The target was a bacterial DUF2958 domain-containing protein with the sequence: MKLLTEELKKKIPPLYSTEEVPMEDKVFVCKFFTPYSNWTWLVSEGSEQEDGDYLFFGLVIGFEKEWGYFTLKELEGVTGPTGLKIERDLHFENVPVKEIVEGK

The starting design was a 77-residue minibinder with the sequence: MELVKLKFEGEPDGLRISYEKLIKDKNGKIISTEKVEIFIKGLKSPDLPDVSIILPSDRAEKVFDRIKEKYKDYLEQ

A model of the two together, with the target as the first chain:
């Protein structure tokens, strides 16, 4: 499936644009996930790079939960068992960051 | 602040985790890099994707060391 659509690009805040937003008001705007594991990418910001790739900033959930950057080309390059690919959660609506980070 | 890639690579018998550690002189200048890695045996890994996270060098080292300590009884190096 296509991970990044033109509609989604309009929803994702540019990199570094939410630094002054209080944590309680920050949101994840989209979710990428593996259909065969618990690895999940929750996006808070992103921008197109000069080379045409797209750089995301968000929370990566896998072994642990870590904030960091990841690229569209890297996600598209991930291939699981039997050729399964990373997917976008089509039912994902904005989720407050605190619900994921502080929710235990 | 320098960014590095922390890699998680699934293998049949476990999970390989690695990053490029930045080696600095006394003035803080980067003079070389060193690949550091661990292999964690017995994690059910053949279904884990090969993934990476880009994060600040100091944070990558802290994350790597935390994972290494958490799984120290399962390391194979």
């Amino acid at each position: 499936m296509k991970l990044l659509t033109e509609e989604l690009k309009k929803k994702i805040p540019p990199l570094y644009s939410t630094e002054e937003v209080p944590m309680e008001d920050k949101v994840f705007v989209c979710k990428f996930f593996t259909p065969y594991s618990n690895w999940t990418w929750l996006v808070s910001e992103g921008s197109e790079q000069e080379d045409g790739d797209y750089l995301f900033f968000g929370l990566v959930i896998g072994f642990e939960k870590e904030w960091g950057y990841f690229t569209l080309k890297e996600l598209e390059g991930v291939t699981g068992p039997t050729g399964l690919k990373i997917e976008r959660d089509l039912h994902f609506e904005n989720v407050p960051v605190k619900e994921i980070v502080e929710g235990k | 602040m320098e960014l590095v890639k922390l890699k998680f690579e699934g293998e049949p018998d476990g999970l390989r985790i690695s990053y490029e550690k930045l080696i600095k002189d006394k003035n803080g200048k980067i003079i070389s890099t060193e690949k550091v890695e661990i292999f964690i045996k017995g994690l059910k890994s053949p279904d884990l994707p090969d993934v990476s996270i880009i994060l600040p060098s100091d944070r990558a080292e802290k994350v790597f060391d935390r994972i290494k300590e958490k799984y120290k009884d399962y390391l194979e190096q």

The site centred on a target strand that includes E66 to Y69, with which the binder's fourth strand paired through a backbone hydrogen bond from I54 to target Y69. Along that binder strand, V51 lay against target W39 and W41, and I53 against target V60 and G68. Binder F8, L15, L43, I67 and Y71 gathered around the target's loop residue F63, while the binder's helix offered basic side chains to target E64 and E66. A binder loop reached target Y36, W39, V78 and P81. All structures and outcomes described here were computed, and none was tested by experiment.

The first change, F8M in the binder's first strand, was predicted to be harmful. Methionine still reached target W39 and F63, so a flat, rigid ring probably suited these aromatic neighbours better than a flexible chain. The starting design remained the baseline, the best design so far, on which each variant was built and against which it was judged.

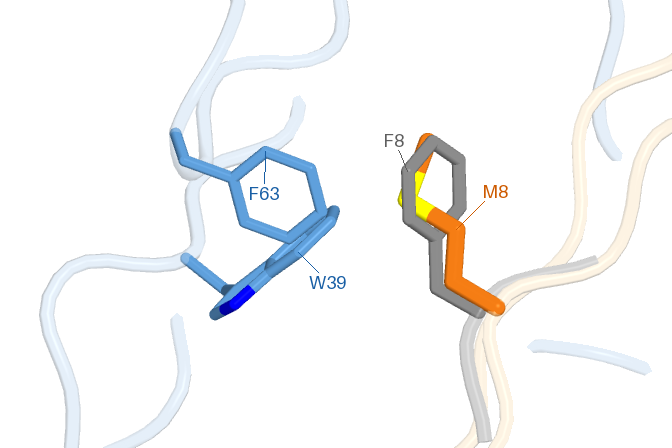
Binder change F8M beside target W39 and F63, with the old side chain in gray, the new one in orange and target residues in blue. These views use one predicted model apiece and draw its polar contacts as dashes; the text counts only contacts that most of the models share.

With D47K, in the binder loop, predicted affinity was about the same. Lysine rested on target P81 as aspartate had, and binder R59 gained a salt bridge to target E66. Charge seemed to matter little at this position, and the change was not kept.

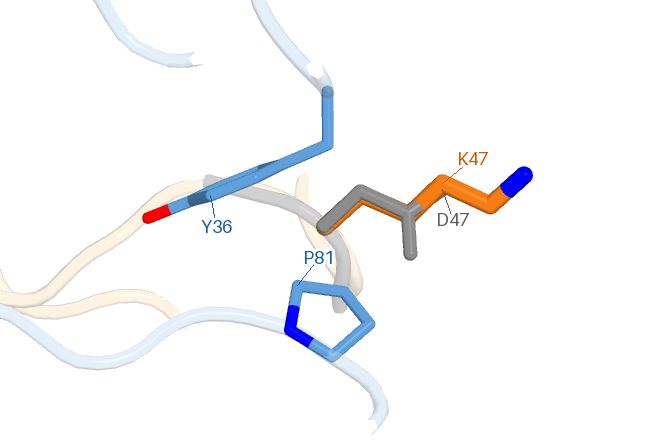
Binder change D47K with target Y36 and P81.

P49W, in the same loop, was predicted to be harmless but brought no advantage. Proline had lain against target Y36, W39 and V78, whereas tryptophan only grazed T79. New contacts from binder D47 to target Y36 and from binder R59 to target E66 may have compensated. The baseline stood.

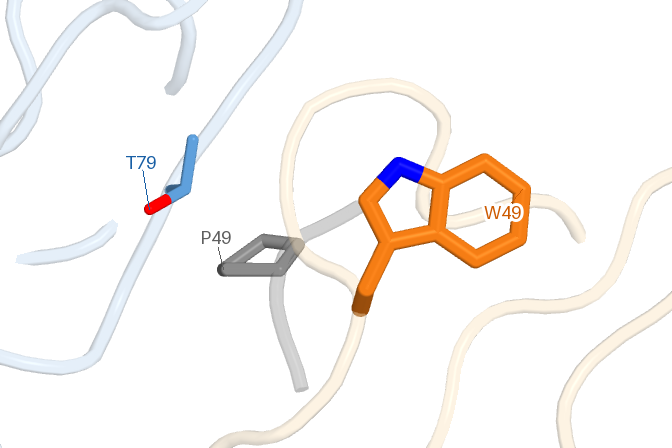
Binder change P49W near target T79, with the old binder laid onto the new pose.

The modelled interface deteriorated with F8L. No reliable binding pose emerged, so the leucine's contacts could not be read. Taken with the methionine variant, this suggested that hydrophobicity alone could not replace a ring between target W39 and F63, and binder F8 was retained.

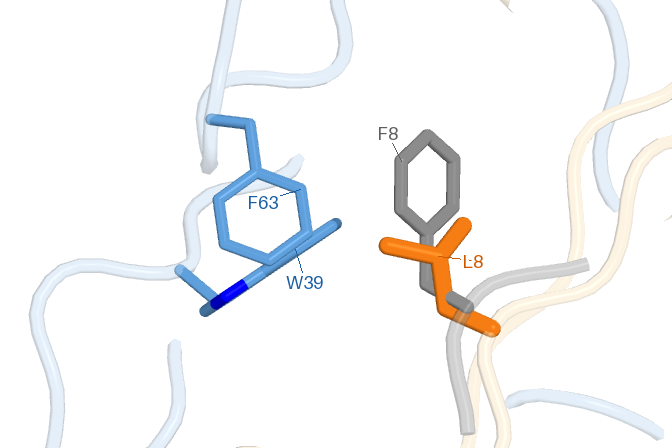
Binder change F8L with target W39 and F63.

Y71I, in the binder's helix, was predicted to destabilize the complex and was discarded. Tyrosine had touched target F63, but isoleucine found no lasting partner. Binder L43 also left F63, binder D47 left target P81, and binder R59 exchanged its hydrogen bond to the target W67 backbone for a salt bridge with E66. The cost may have come from this wider rearrangement.

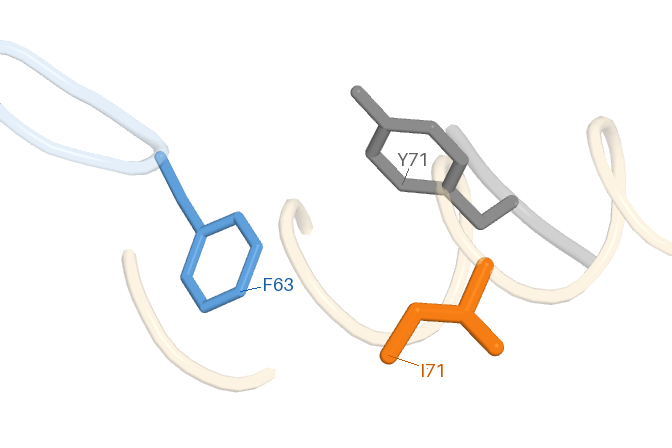
Binder change Y71I with target F63.

P46F, in the binder loop, was predicted to be helpful and gave a new baseline. Proline had made no consistent contact, and phenylalanine only brushed target Y36 and P81. Binder S52 gained a backbone hydrogen bond to target E74, while binder K5 lost its salt bridge to that residue and the loop shed contacts with target Y36 and P81. These mixed shifts did not clearly explain the gain.

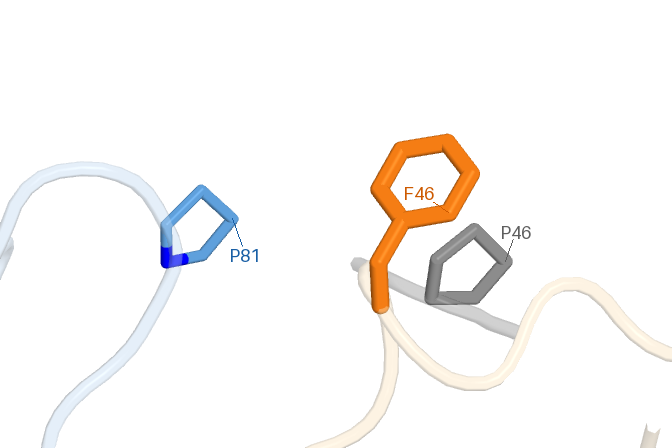
Binder change P46F with target P81.

When D47S, L55I and R66W were combined, predicted affinity was far lower, and the variant, which could not be placed with confidence, was dropped. In the baseline, binder R66 had formed salt bridges with target E64 and E66, while the other two residues touched the target only lightly. Removing a positive charge beside two glutamates was a plausible cause, but the three effects could not be separated.

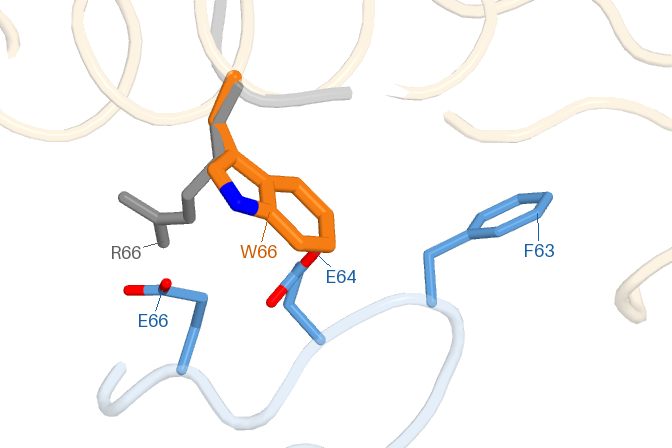
Binder change R66W with target F63, E64 and E66, the variant laid onto the earlier design's pose.

V51I, in the binder's fourth strand, left the modelled interface essentially unchanged. Isoleucine sat against target W39 and W41 just as valine had. The tryptophans apparently accepted either β-branched side chain, and valine stayed.

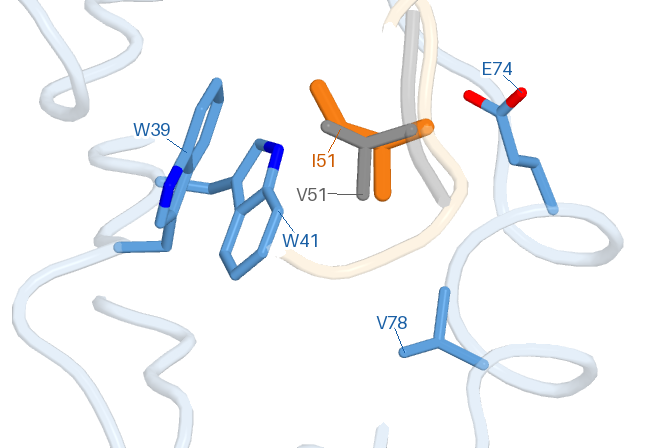
Binder change V51I among target W39, W41, E74 and V78.

The combination of L15N, R59K and Y71K was predicted to be neutral and was not adopted. Binder N15 still met target F63, and binder K59 kept the hydrogen bond to the target W67 backbone but not the salt bridge to E66. Binder K71 lost hold of F63, while binder I40 came into contact with it. Tyrosine at position 71 was thus dispensable in this setting, perhaps because other residues kept F63 covered.

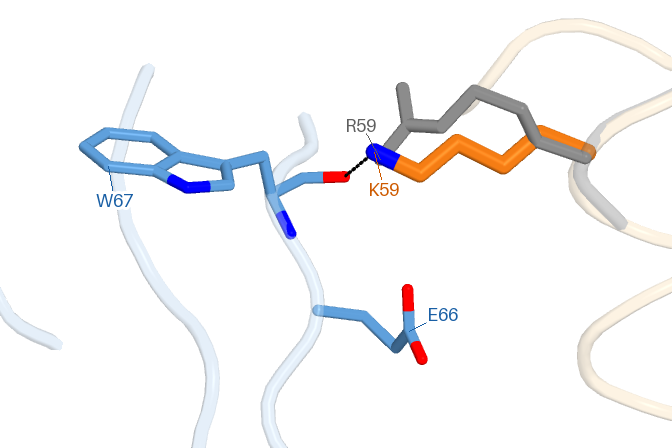
Binder change R59K with target E66 and W67.

L48F, in the binder loop, made little difference to predicted affinity. Leucine had contacted target W39 and F63, whereas phenylalanine merely skimmed W39, which implied that those contacts contributed little. The baseline was again unchanged.

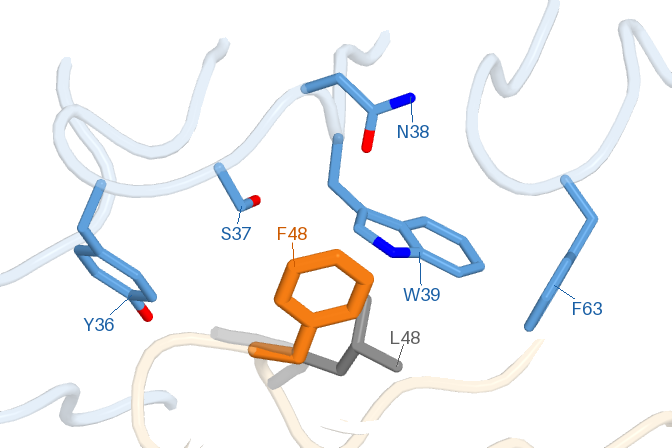
Binder change L48F with target Y36, S37, N38, W39 and F63.

I53S was predicted to destabilize the complex severely, and it was rejected. Isoleucine had extended from the binder's fourth strand onto target V60 and G68, but the serine variant had no dependable pose. Because glycine lacks a side chain, it leaves room for a bulky nonpolar partner, and a small, polar serine probably could not fill that space.

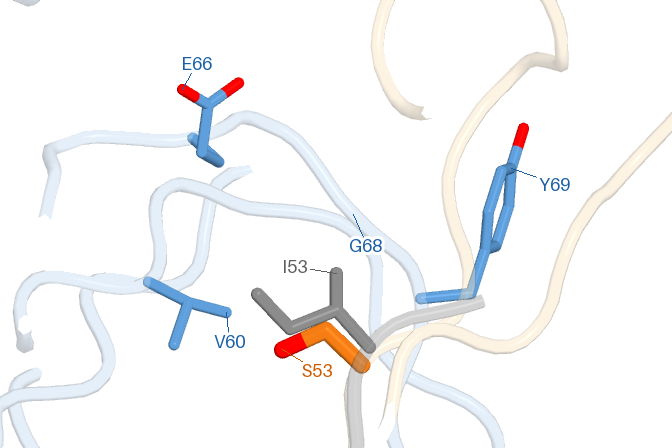
Binder change I53S with target V60, E66, G68 and Y69.

With S52N, R66M and I67T together, the modelled interface deteriorated. Binder N52 touched target E74 without the serine's hydrogen bonds, binder M66 touched target E64 without the arginine's salt bridges, and binder T67 no longer reached target F63. Contacts from binder I53 to target G68 and from binder R59 to target W67 also disappeared. Any of these losses could have contributed, and none of the changes was kept.

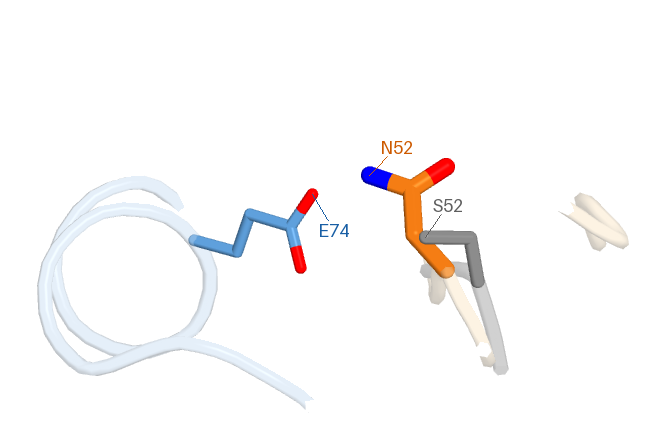
Binder change S52N with target E74.

L55G, in the fourth strand, was predicted to be very harmful and was set aside. The variant gave no trustworthy pose, although leucine had made only glancing contact with target W67, too little to explain the result. Glycine favours strands poorly and may have loosened the segment that pairs with the target.

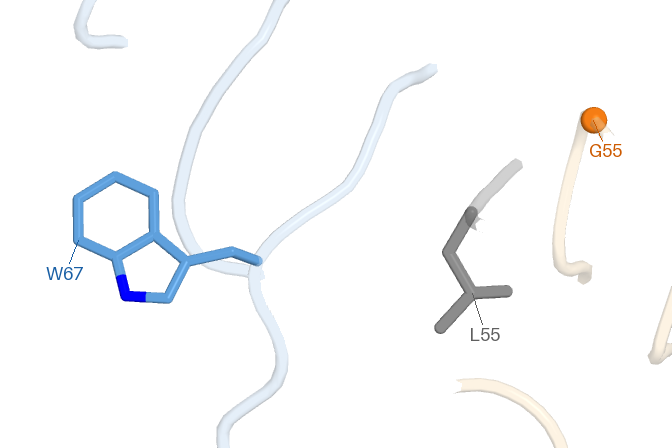
Binder change L55G near target W67, the variant laid onto the earlier design's pose.

P49S was predicted to stabilize the complex and was carried forward. Proline had lain against target T34, W39 and V78; serine kept the V78 contact and formed a hydrogen bond to the backbone of target T79. Binder F46 now settled onto target W39 and V78, and binder I17 reached target F63, although binder L48 left W39 and binder R59 lost its bond to target W67. Replacing the rigid proline may have let the loop seat its phenylalanine more fully.

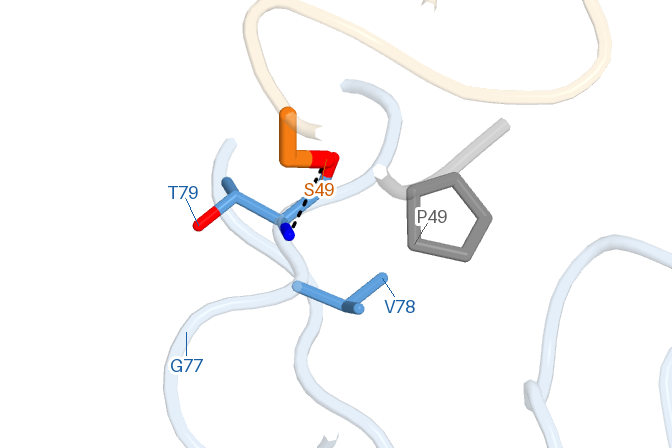
Binder change P49S with target G77, V78 and T79, the old binder laid onto the new pose.

After F46K, predicted affinity was much lower, so phenylalanine stayed. Lysine gave up the ring's contacts with target W39 and V78 and scarcely reached P81. Binder D47 lost a backbone hydrogen bond with target T79, and binder S49 lost contact with target V78. Some earlier contacts returned, including the salt bridge from binder K5 to target E74, but did not compensate. The ring appeared to anchor the whole loop on this nonpolar patch.

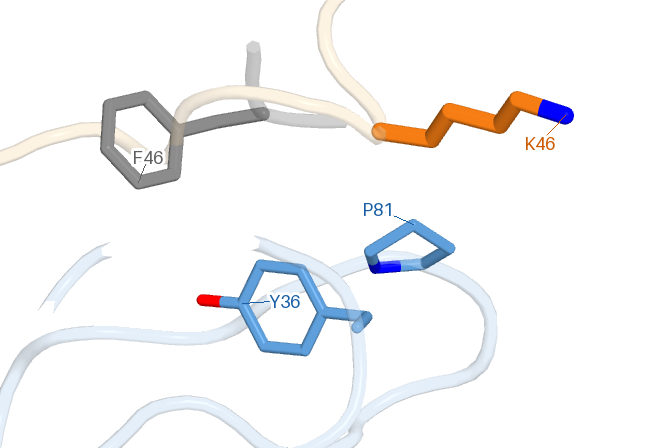
Binder change F46K with target Y36 and P81, the old binder laid onto the new pose.

With M1E, L48H and D50S, the modelled interface improved, and all three entered the baseline. Binder positions 1 and 48 had no persistent target contact before or after, and position 50 stayed at the fringe of target E74 and V78. The only addition was contact between binder D47 and target T79. Removing an aspartate near target E74 might have eased repulsion, but the contacts explained little and no single change could be credited.

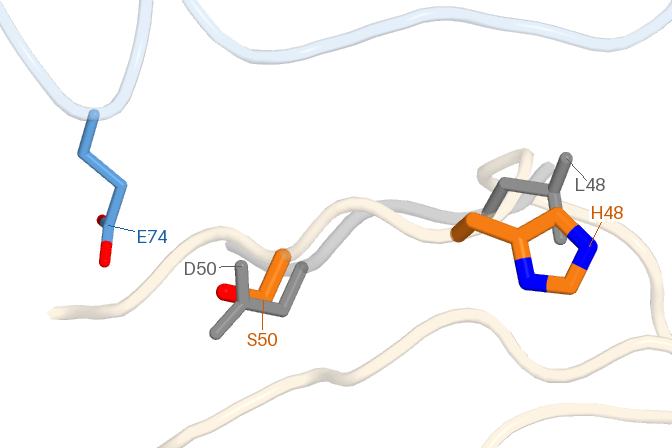
Binder changes D50S and L48H with target E74.

Together, S49F, R59W and V63S were predicted to destabilize the complex greatly and were not retained. Binder F49 lay against target Y36, W39 and V78 but lacked the serine's hydrogen bond to T79. Binder W59 lost the salt bridge to target E66, and binder S63 replaced the valine's packing against target E64 and E66 with a hydrogen bond to E66. Binder F46 also left target V78, and binder D47 lost its backbone bond to target T79. The damage could have arisen in the loop, the helix or both.

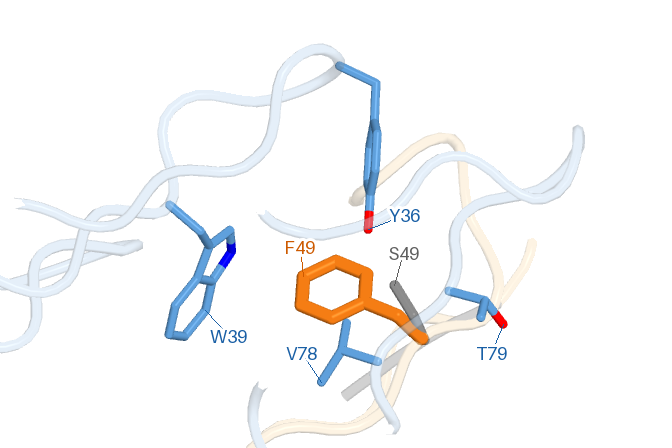
Binder change S49F with target Y36, W39, V78 and T79, the old binder laid onto the new pose.

The best design overall carried M1E, P46F, L48H, P49S and D50S. Its interface was modelled with confidence and was predicted to be far better than that of the starting design. Its sequence was: EELVKLKFEGEPDGLRISYEKLIKDKNGKIISTEKVEIFIKGLKSFDHSSVSIILPSDRAEKVFDRIKEKYKDYLEQ

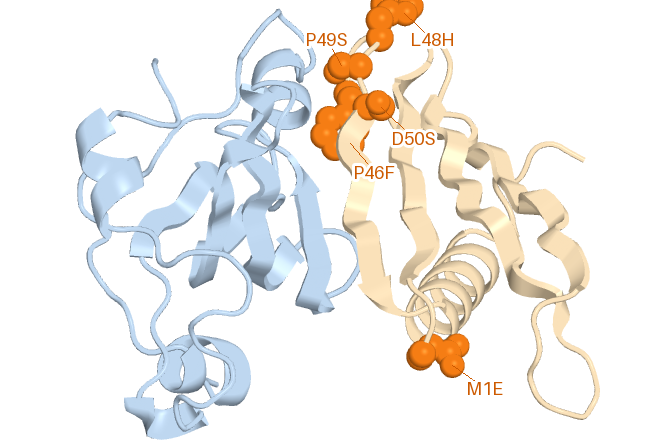
The final complex, with the target in pale blue, the binder in pale orange and the side chains that differ from the start as orange spheres.

Against this target, the predictions favoured a binder strand paired with target Y69. That strand carried valine or isoleucine at position 51 for target W39 and W41, a serine at 52 bonded to target E74, a bulky nonpolar residue at 53 over target V60 and G68, and leucine at 55. They also favoured an aromatic ring at binder position 8, within a hydrophobic cluster around target F63. In the binder loop, the preferred pairing was phenylalanine at 46, against target W39 and V78, with serine at 49 bonded to the target T79 backbone, while binder positions 47 and 48 were more tolerant. Basic residues at binder positions 59 and 66 appeared to suit target E64 and E66, although they were changed only in combinations. The predictions argued against aliphatic replacements for binder F8, lysine at 46, a small polar residue at 53, glycine at 55 and isoleucine at 71.